Designing a nanobody against a Haloprofundus HalOD1 protein

The target was the HalOD1 output domain-containing protein from Haloprofundus.

Target sequence: MGCSQREFRRSQERALVVDVVEAVESVSGFEQSELPPLYETVDMEAVENAVRSGSGVVVGFEYSGHTVTVVDNSRLIVEPLERSE

Starting nanobody, numbered sequentially along the chain: QVQLQESGGGLVQAGGSLTLSCAVSGLTFSTYAFGWFRQAPGKEREFVAAIFVRNGRTYYTDSVKGRFTISRDNAKNTVFLQMNSLKPEDTAVYYCAAQRPSSHVFLLSWPTFEYWGQGTQVTVSS

Modelled complex:
Amino acid sequence: MGCSQREFRRSQERALVVDVVEAVESVSGFEQSELPPLYETVDMEAVENAVRSGSGVVVGFEYSGHTVTVVDNSRLIVEPLERSE
Amino acid sequence: QVQLQESGGGLVQAGGSLTLSCAVSGLTFSTYAFGWFRQAPGKEREFVAAIFVRNGRTYYTDSVKGRFTISRDNAKNTVFLQMNSLKPEDTAVYYCAAQRPSSHVFLLSWPTFEYWGQGTQVTVSS
Repeated sequence: MGCSQREFRRSQERALVVDVVEAVESVSGFEQSELPPLYETVDMEAVENAVRSGSGVVVGFEYSGHTVTVVDNSRLIVEPLERSE
Repeated sequence: QVQLQESGGGLVQAGGSLTLSCAVSGLTFSTYAFGWFRQAPGKEREFVAAIFVRNGRTYYTDSVKGRFTISRDNAKNTVFLQMNSLKPEDTAVYYCAAQRPSSHVFLLSWPTFEYWGQGTQVTVSS
């Protein structure tokens, strides 16, 4: 999987935590054991509640040097944090 | 006295383009995120696009991604929405709105925006 894509679709059948960790692994190339625990960085229950509150919701948060954005509870966007240079 | 003033709305045929502007005063422009929302008759106000002024990051709802572009001019404290390939379902009142985001977590939903403009009508005829 040498794909450079930063967008991921989710089926909503799995916990958001699973989809987020897999997306960040895919973008960063790190194994799951090399990533910080997501729950220590982000209140994922609150995030999941927000994304389920309706259509047209965009929630973003920082995880492992990336911005993770959930759009319409259907897409994940994973982007590196802004460079400070 | 924060003010957001939209302009640029109008009537356009399907497939056409419009550019909306939002002139902003009374706040520190660089510390805000700005969004465009739209409301069709009988519907809730829905998110369209947002831009974080500090870093230039943008977000779009799925139905407009690839057709609309949000941008800003920091020197003029102005936010823009370029709308291309317009469809009749884009017909709505478009609102500019502002929130001060957290650097760690953000939510772009209409209840989280503190300041609102008056709205500008966009009508797309088939």

All structures and binding outcomes here were computed, not measured.

The first trial made the substitutions F106W, L107G and L108Y in the binder's CDR3 loop. Phe106 and Leu108 had formed backbone hydrogen bonds with the target's Gly60 and Val58, while Leu107 lay against its Ala50. With these substitutions present, the binder's hold was predicted to loosen. No reliable pose emerged. Glycine's flexibility may have unsettled the backbone pairing on either side of it.

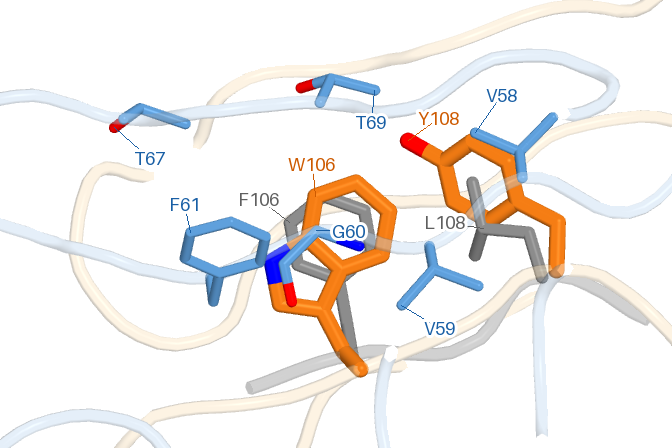
F106W and L108Y near target Val58 and Gly60, with old side chains gray, new ones orange and target residues blue. Throughout, dashed lines are the polar contacts of just the one model drawn; a bond that most other predictions lack is treated as absent in the text.

Next came N55Y and R57Y in CDR2, plus L107F. Asn55 had grazed the target's Glu82, Arg57 had formed a hydrogen bond with its Thr67 and a salt bridge with its Glu79, and Leu107 had touched its Ala50. This variant appeared, in the model, to bind less tightly. Its placement was uncertain, but tyrosine could not have replaced arginine's positive charge.

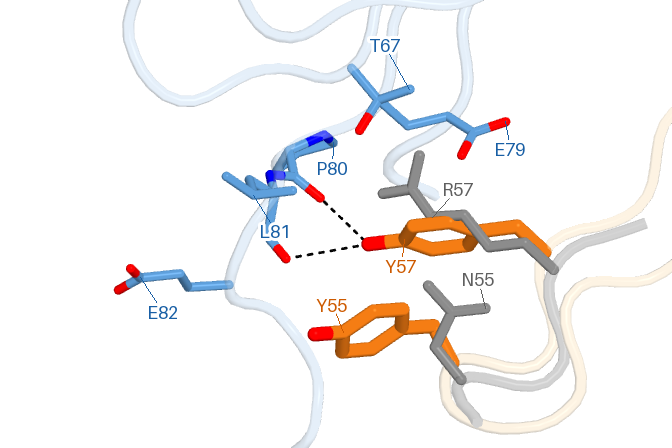
R57Y and N55Y near target Thr67, Glu79 and Glu82.

The third trial combined R57N, Y59G and V105I. Besides Arg57, these replaced Tyr59, which rested on the target's Val58 and Thr69, and Val105, which brushed its Gly60 and Phe61. Compared with the parent sequence, the best design so far, the set was predicted to reduce affinity sharply. The complex could not be modelled dependably. Removing both a charge and an aromatic ring probably stripped CDR2 of its grip.

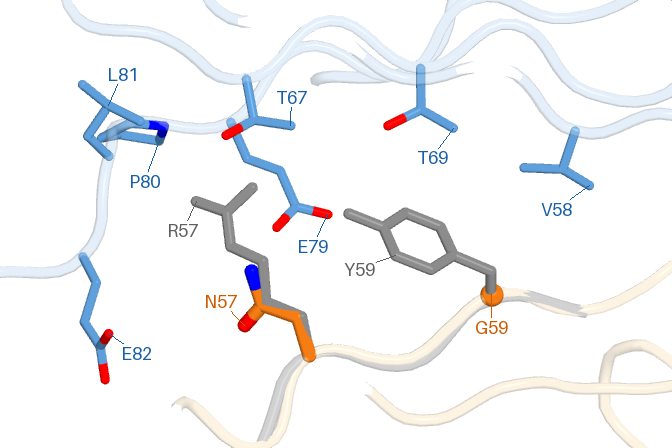
R57N and Y59G, laid onto the earlier design's pose, near target Val58, Thr69 and Glu79.

R57Y and Y59H again replaced the binder residues facing the target's Glu79 and Thr69. With both in place, the predicted hold weakened. The binding mode was unresolved, though the result suggested that rings at these positions could not simply stand in for the original pair.

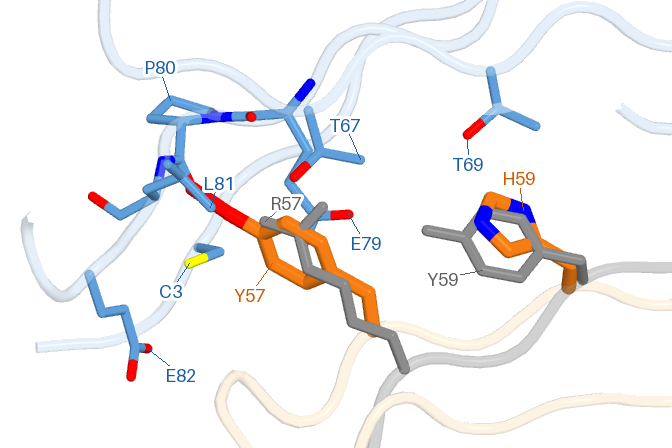
R57Y and Y59H near target Thr67, Thr69 and Glu79.

R57I, Y59R and L107P altered the same pair, along with the leucine on the target's Ala50. The modelled binder appeared to bind far less tightly and had no trustworthy pose. Moving arginine to position 59 evidently offered no rescue, and proline may have distorted CDR3.

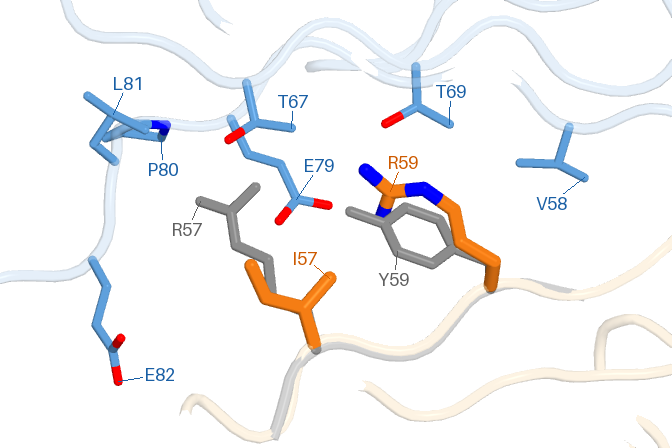
R57I and Y59R, laid onto the earlier design's pose, near target Val58, Thr69 and Glu79.

The sixth trial paired S103G with L107Q. Ser103 had only skimmed the target's Glu62, and Leu107 had met its Ala50. The pair was predicted to leave affinity about where it was, and the parent sequence stayed. Gly103 made no lasting contact, while Gln107 hydrogen-bonded to the target's Ser53 and leaned on its Val57, perhaps trading one useful contact for another.

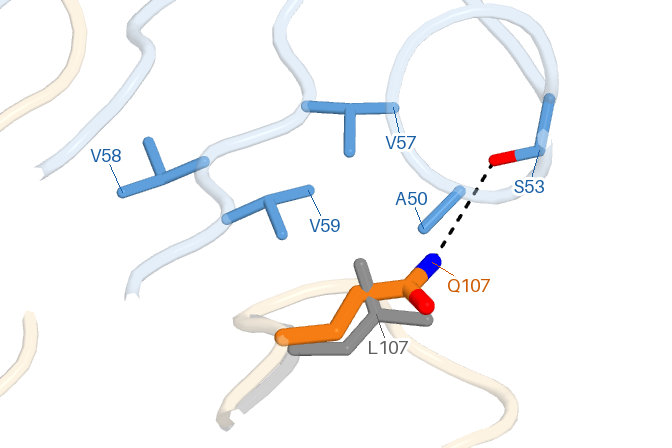
L107Q near target Ala50, Ser53 and Val57.

Y59F and F106Y took a hydroxyl from the binder's ring on target Val58 and Thr69 and added one to its ring on target Gly60. Given these substitutions, the hold was expected to slacken. No clear pose showed why, but at least one site seemed sensitive to even a small change.

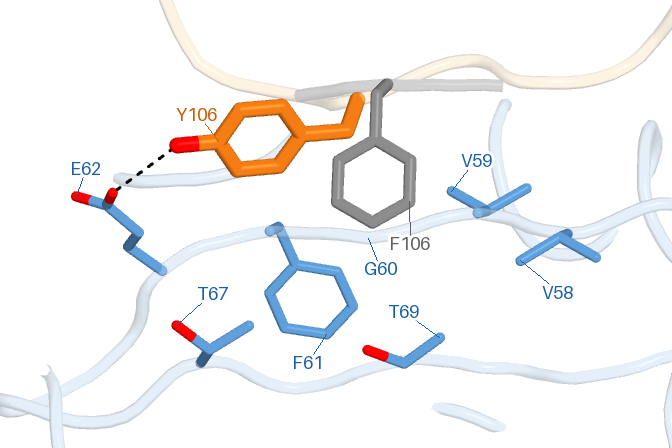
F106Y near target Val59, Gly60 and Phe61.

R57T, H104Y and F106H followed. Arg57 had reached the target's Glu79, while His104 and Phe106 had paired with the backbone of its Glu62 and Gly60. With this trio, computed binding looked weaker, and the pose was doubtful. Backbone bonds need no particular side chain, so the lost charge or altered packing seemed likelier causes.

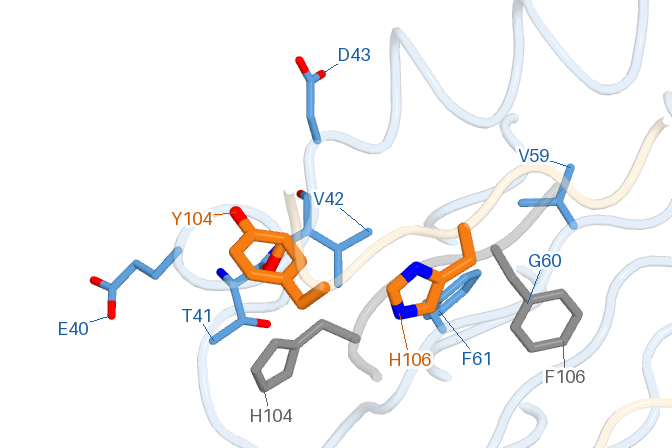
H104Y and F106H near target Val42, Gly60 and Phe61.

The ninth trial made N55G and R57K, at the binder positions beside the target's Glu82 and Glu79. Relative to the parent sequence, these were predicted to lower affinity. No convincing complex formed. Lysine kept the charge, so arginine's reach and broad hydrogen-bonding tip may have mattered, unless glycine had loosened the loop.

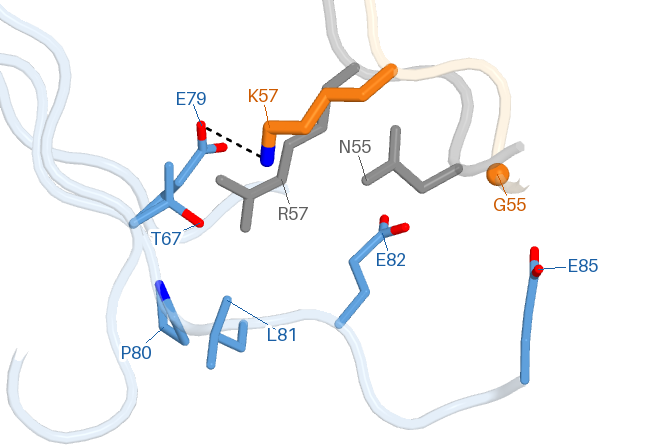
R57K and N55G near target Thr67, Glu79 and Glu82.

N55R and F106Q replaced the asparagine near the target's Glu82 and the ring on its Gly60. With both present, the hold was predicted to loosen greatly. The model settled on no firm arrangement. Glycine leaves an exposed flat spot on a strand, which glutamine probably covered less well than phenylalanine.

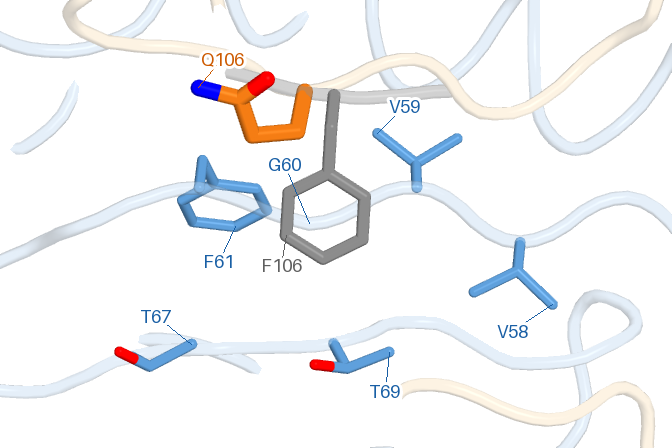
F106Q near target Val59, Gly60 and Phe61.

S103G returned, this time with L107Y, at the binder positions near the target's Glu62 and Ala50. The variant appeared to bind about as tightly in the model, and it was not adopted. Gly103 again had no stable partner, while Tyr107 lay against the target's Ala50 and Val59. Position 107 apparently had room for a ring.

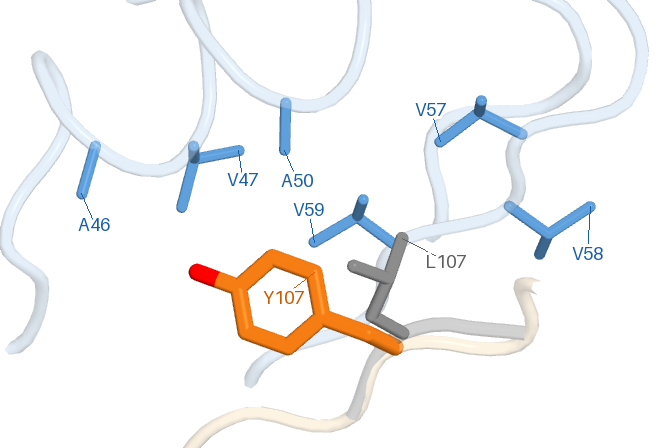
L107Y near target Ala46, Ala50 and Val59.

The twelfth trial introduced H104K and L107I. His104 had bonded to the backbone of the target's Glu62, and Leu107 had sat on its Ala50. The pair was predicted to enhance affinity and became the new parent sequence. Lys104 only brushed target residues Gly60 to Glu62, while Ile107 touched both Ala50 and Val59. Isoleucine's liking for extended backbones or lysine's attraction to an acidic surface may have helped, but the two were not separated.

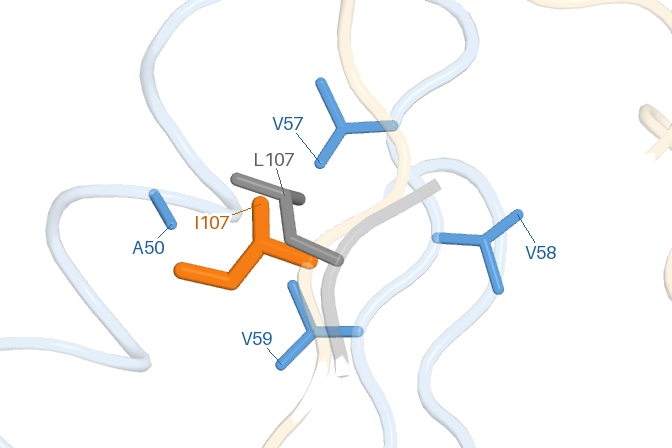
L107I near target Ala50, Val57 and Val59.

R57H, Y59L and I107F then replaced the binder's contacts with the target's Glu79, its Val58 and Thr69, and its Ala50 and Val59, respectively. With these present, the predicted hold weakened greatly, leaving no credible pose. Since a ring had been tolerated at 107, the CDR2 substitutions were the stronger suspects.

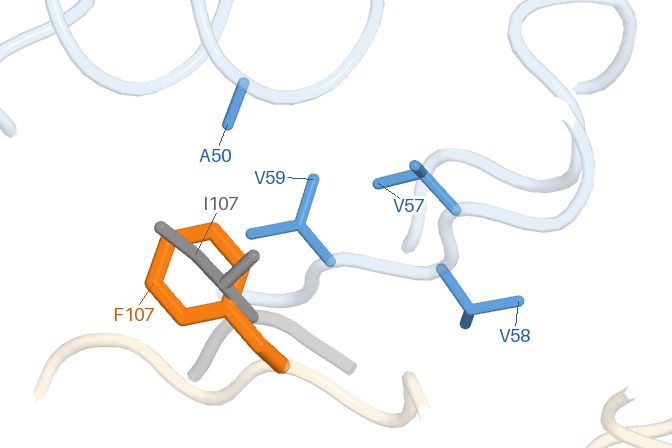
I107F near target Ala50, Val57 and Val59.

V105W and F106T came next. Val105 had lightly touched the target's Val42, Val47, Gly60 and Phe61, and Phe106 had covered its Val59 and Gly60. The modelled binder appeared to bind much less tightly and could not be placed with certainty. Threonine offered little cover for the strand, and tryptophan may have been too bulky.

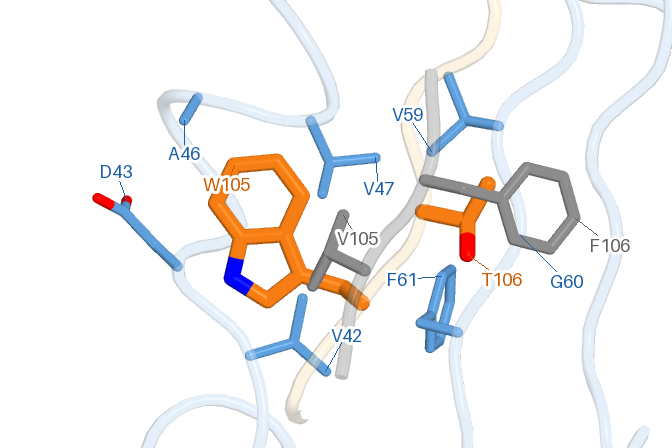
V105W and F106T near target Val42, Val47 and Gly60.

V105E and F106K put charges at those same binder positions, facing the target's Val47 and Gly60. Against the parent sequence, they were predicted to cut affinity steeply. The pose was indeterminate, but burying charges on this nonpolar surface would probably have been costly.

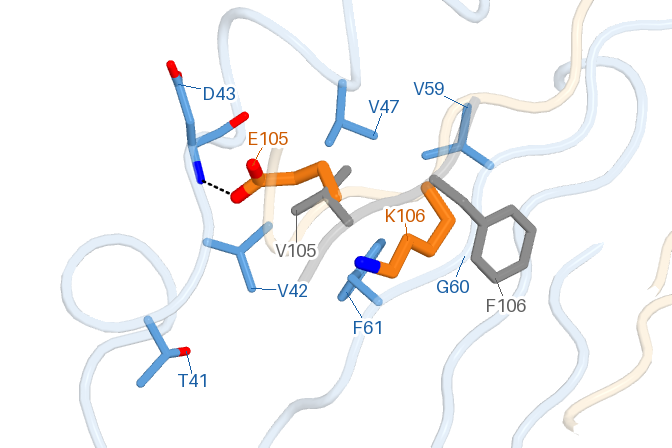
V105E and F106K near target Val42, Val47 and Gly60.

F106V and I107E changed the binder residues over the target's Gly60 and Ala50, both of which also touched its Val59. With these in place, the hold was expected to loosen markedly. No dependable geometry resulted. Valine lacked the broad ring, and glutamate brought a charge that the tolerated glutamine had not.

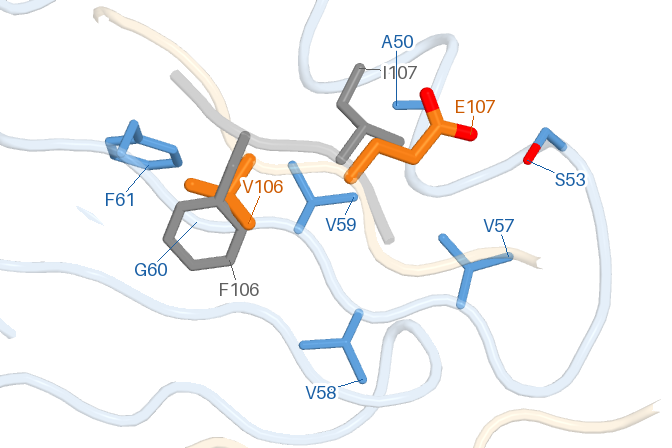
F106V and I107E near target Ala50, Val59 and Gly60.

The seventeenth trial made V105F and L108F. Val105 had only grazed the patch around the target's Val47, while Leu108 had lain on its Val58 and bonded to that residue's backbone. With this pair, the binder appeared to bind far more tightly in the model, and it became the parent sequence. Phe105 pressed against the target's Val47 and Phe61, Phe108 kept leucine's contacts, and the binder's Phe47 gained a backbone hydrogen bond with the target's Gly56. Fuller hydrophobic packing was a plausible reason, though neither substitution was tested alone.

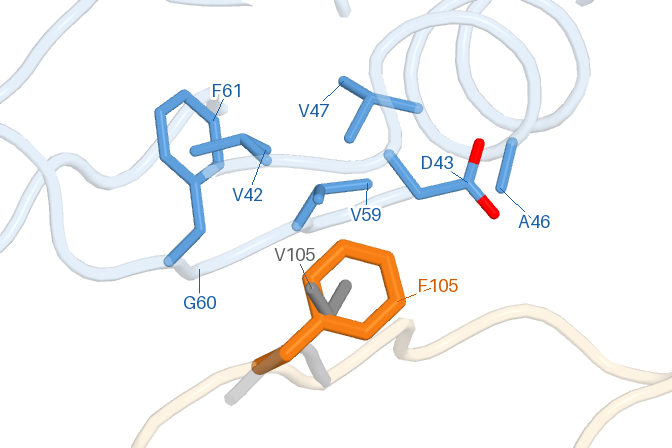
V105F near target Val42, Val47 and Phe61.

N55T, P101A and S103E changed binder residues that had little or no contact, with only Ser103 skimming the target's Glu62. Compared with the parent sequence, they were predicted to enhance affinity, and they were kept. None of the new residues touched the target consistently, although the binder's Phe105 shifted from the target's Phe61 to its Val42. The contacts did not explain the gain.

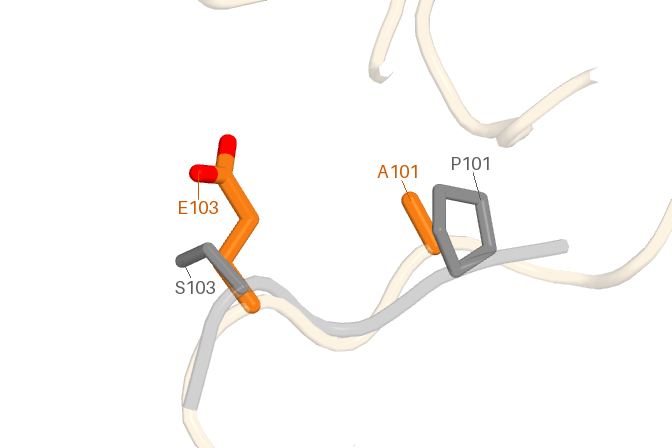
S103E and P101A, with no target residue close enough to draw.

That variant was the best overall, carrying N55T, P101A, S103E, H104K, V105F, L107I and L108F. It had a confidently modelled interface and was predicted to bind far better than the starting nanobody.

Final sequence: QVQLQESGGGLVQAGGSLTLSCAVSGLTFSTYAFGWFRQAPGKEREFVAAIFVRTGRTYYTDSVKGRFTISRDNAKNTVFLQMNSLKPEDTAVYYCAAQRASEKFFIFSWPTFEYWGQGTQVTVSS

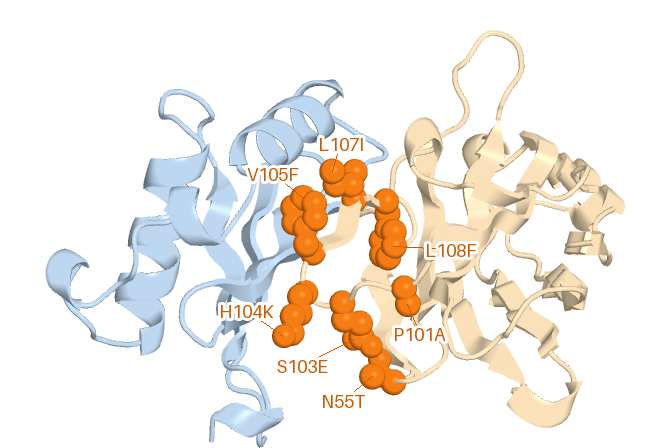
The final complex, with the target pale blue, the binder pale orange and the substituted side chains as orange spheres.

The predictions favored a CDR3 running alongside the target's strand, with binder positions 104, 106 and 108 making backbone hydrogen bonds to its Glu62, Gly60 and Val58. The preferred design had lysine at 104 and a run of hydrophobic side chains after it: Phe105 on the target's Val42 and Val47, Phe106 over its Val59 and Gly60, Ile107 against its Ala46, Ala50 and Val59, and Phe108 on its Val58. Position 107 also tolerated glutamine or tyrosine alongside S103G.

Outside CDR3, the predictions favored keeping the binder's Arg57 paired with the target's Glu79, and its Tyr59 on the target's Val58 and Thr69. The framework contributed through Phe47, Thr61 and Asp62, which met the target's Gly56, Asp72 and Arg75, though these binder positions were never varied.

Every variant that replaced the binder's Arg57, Tyr59 or Phe106 was predicted to bind worse, always with other substitutions present. With that caveat, the predictions favored leaving those residues intact and avoiding charges at 105 to 107, and glycine or proline at 107.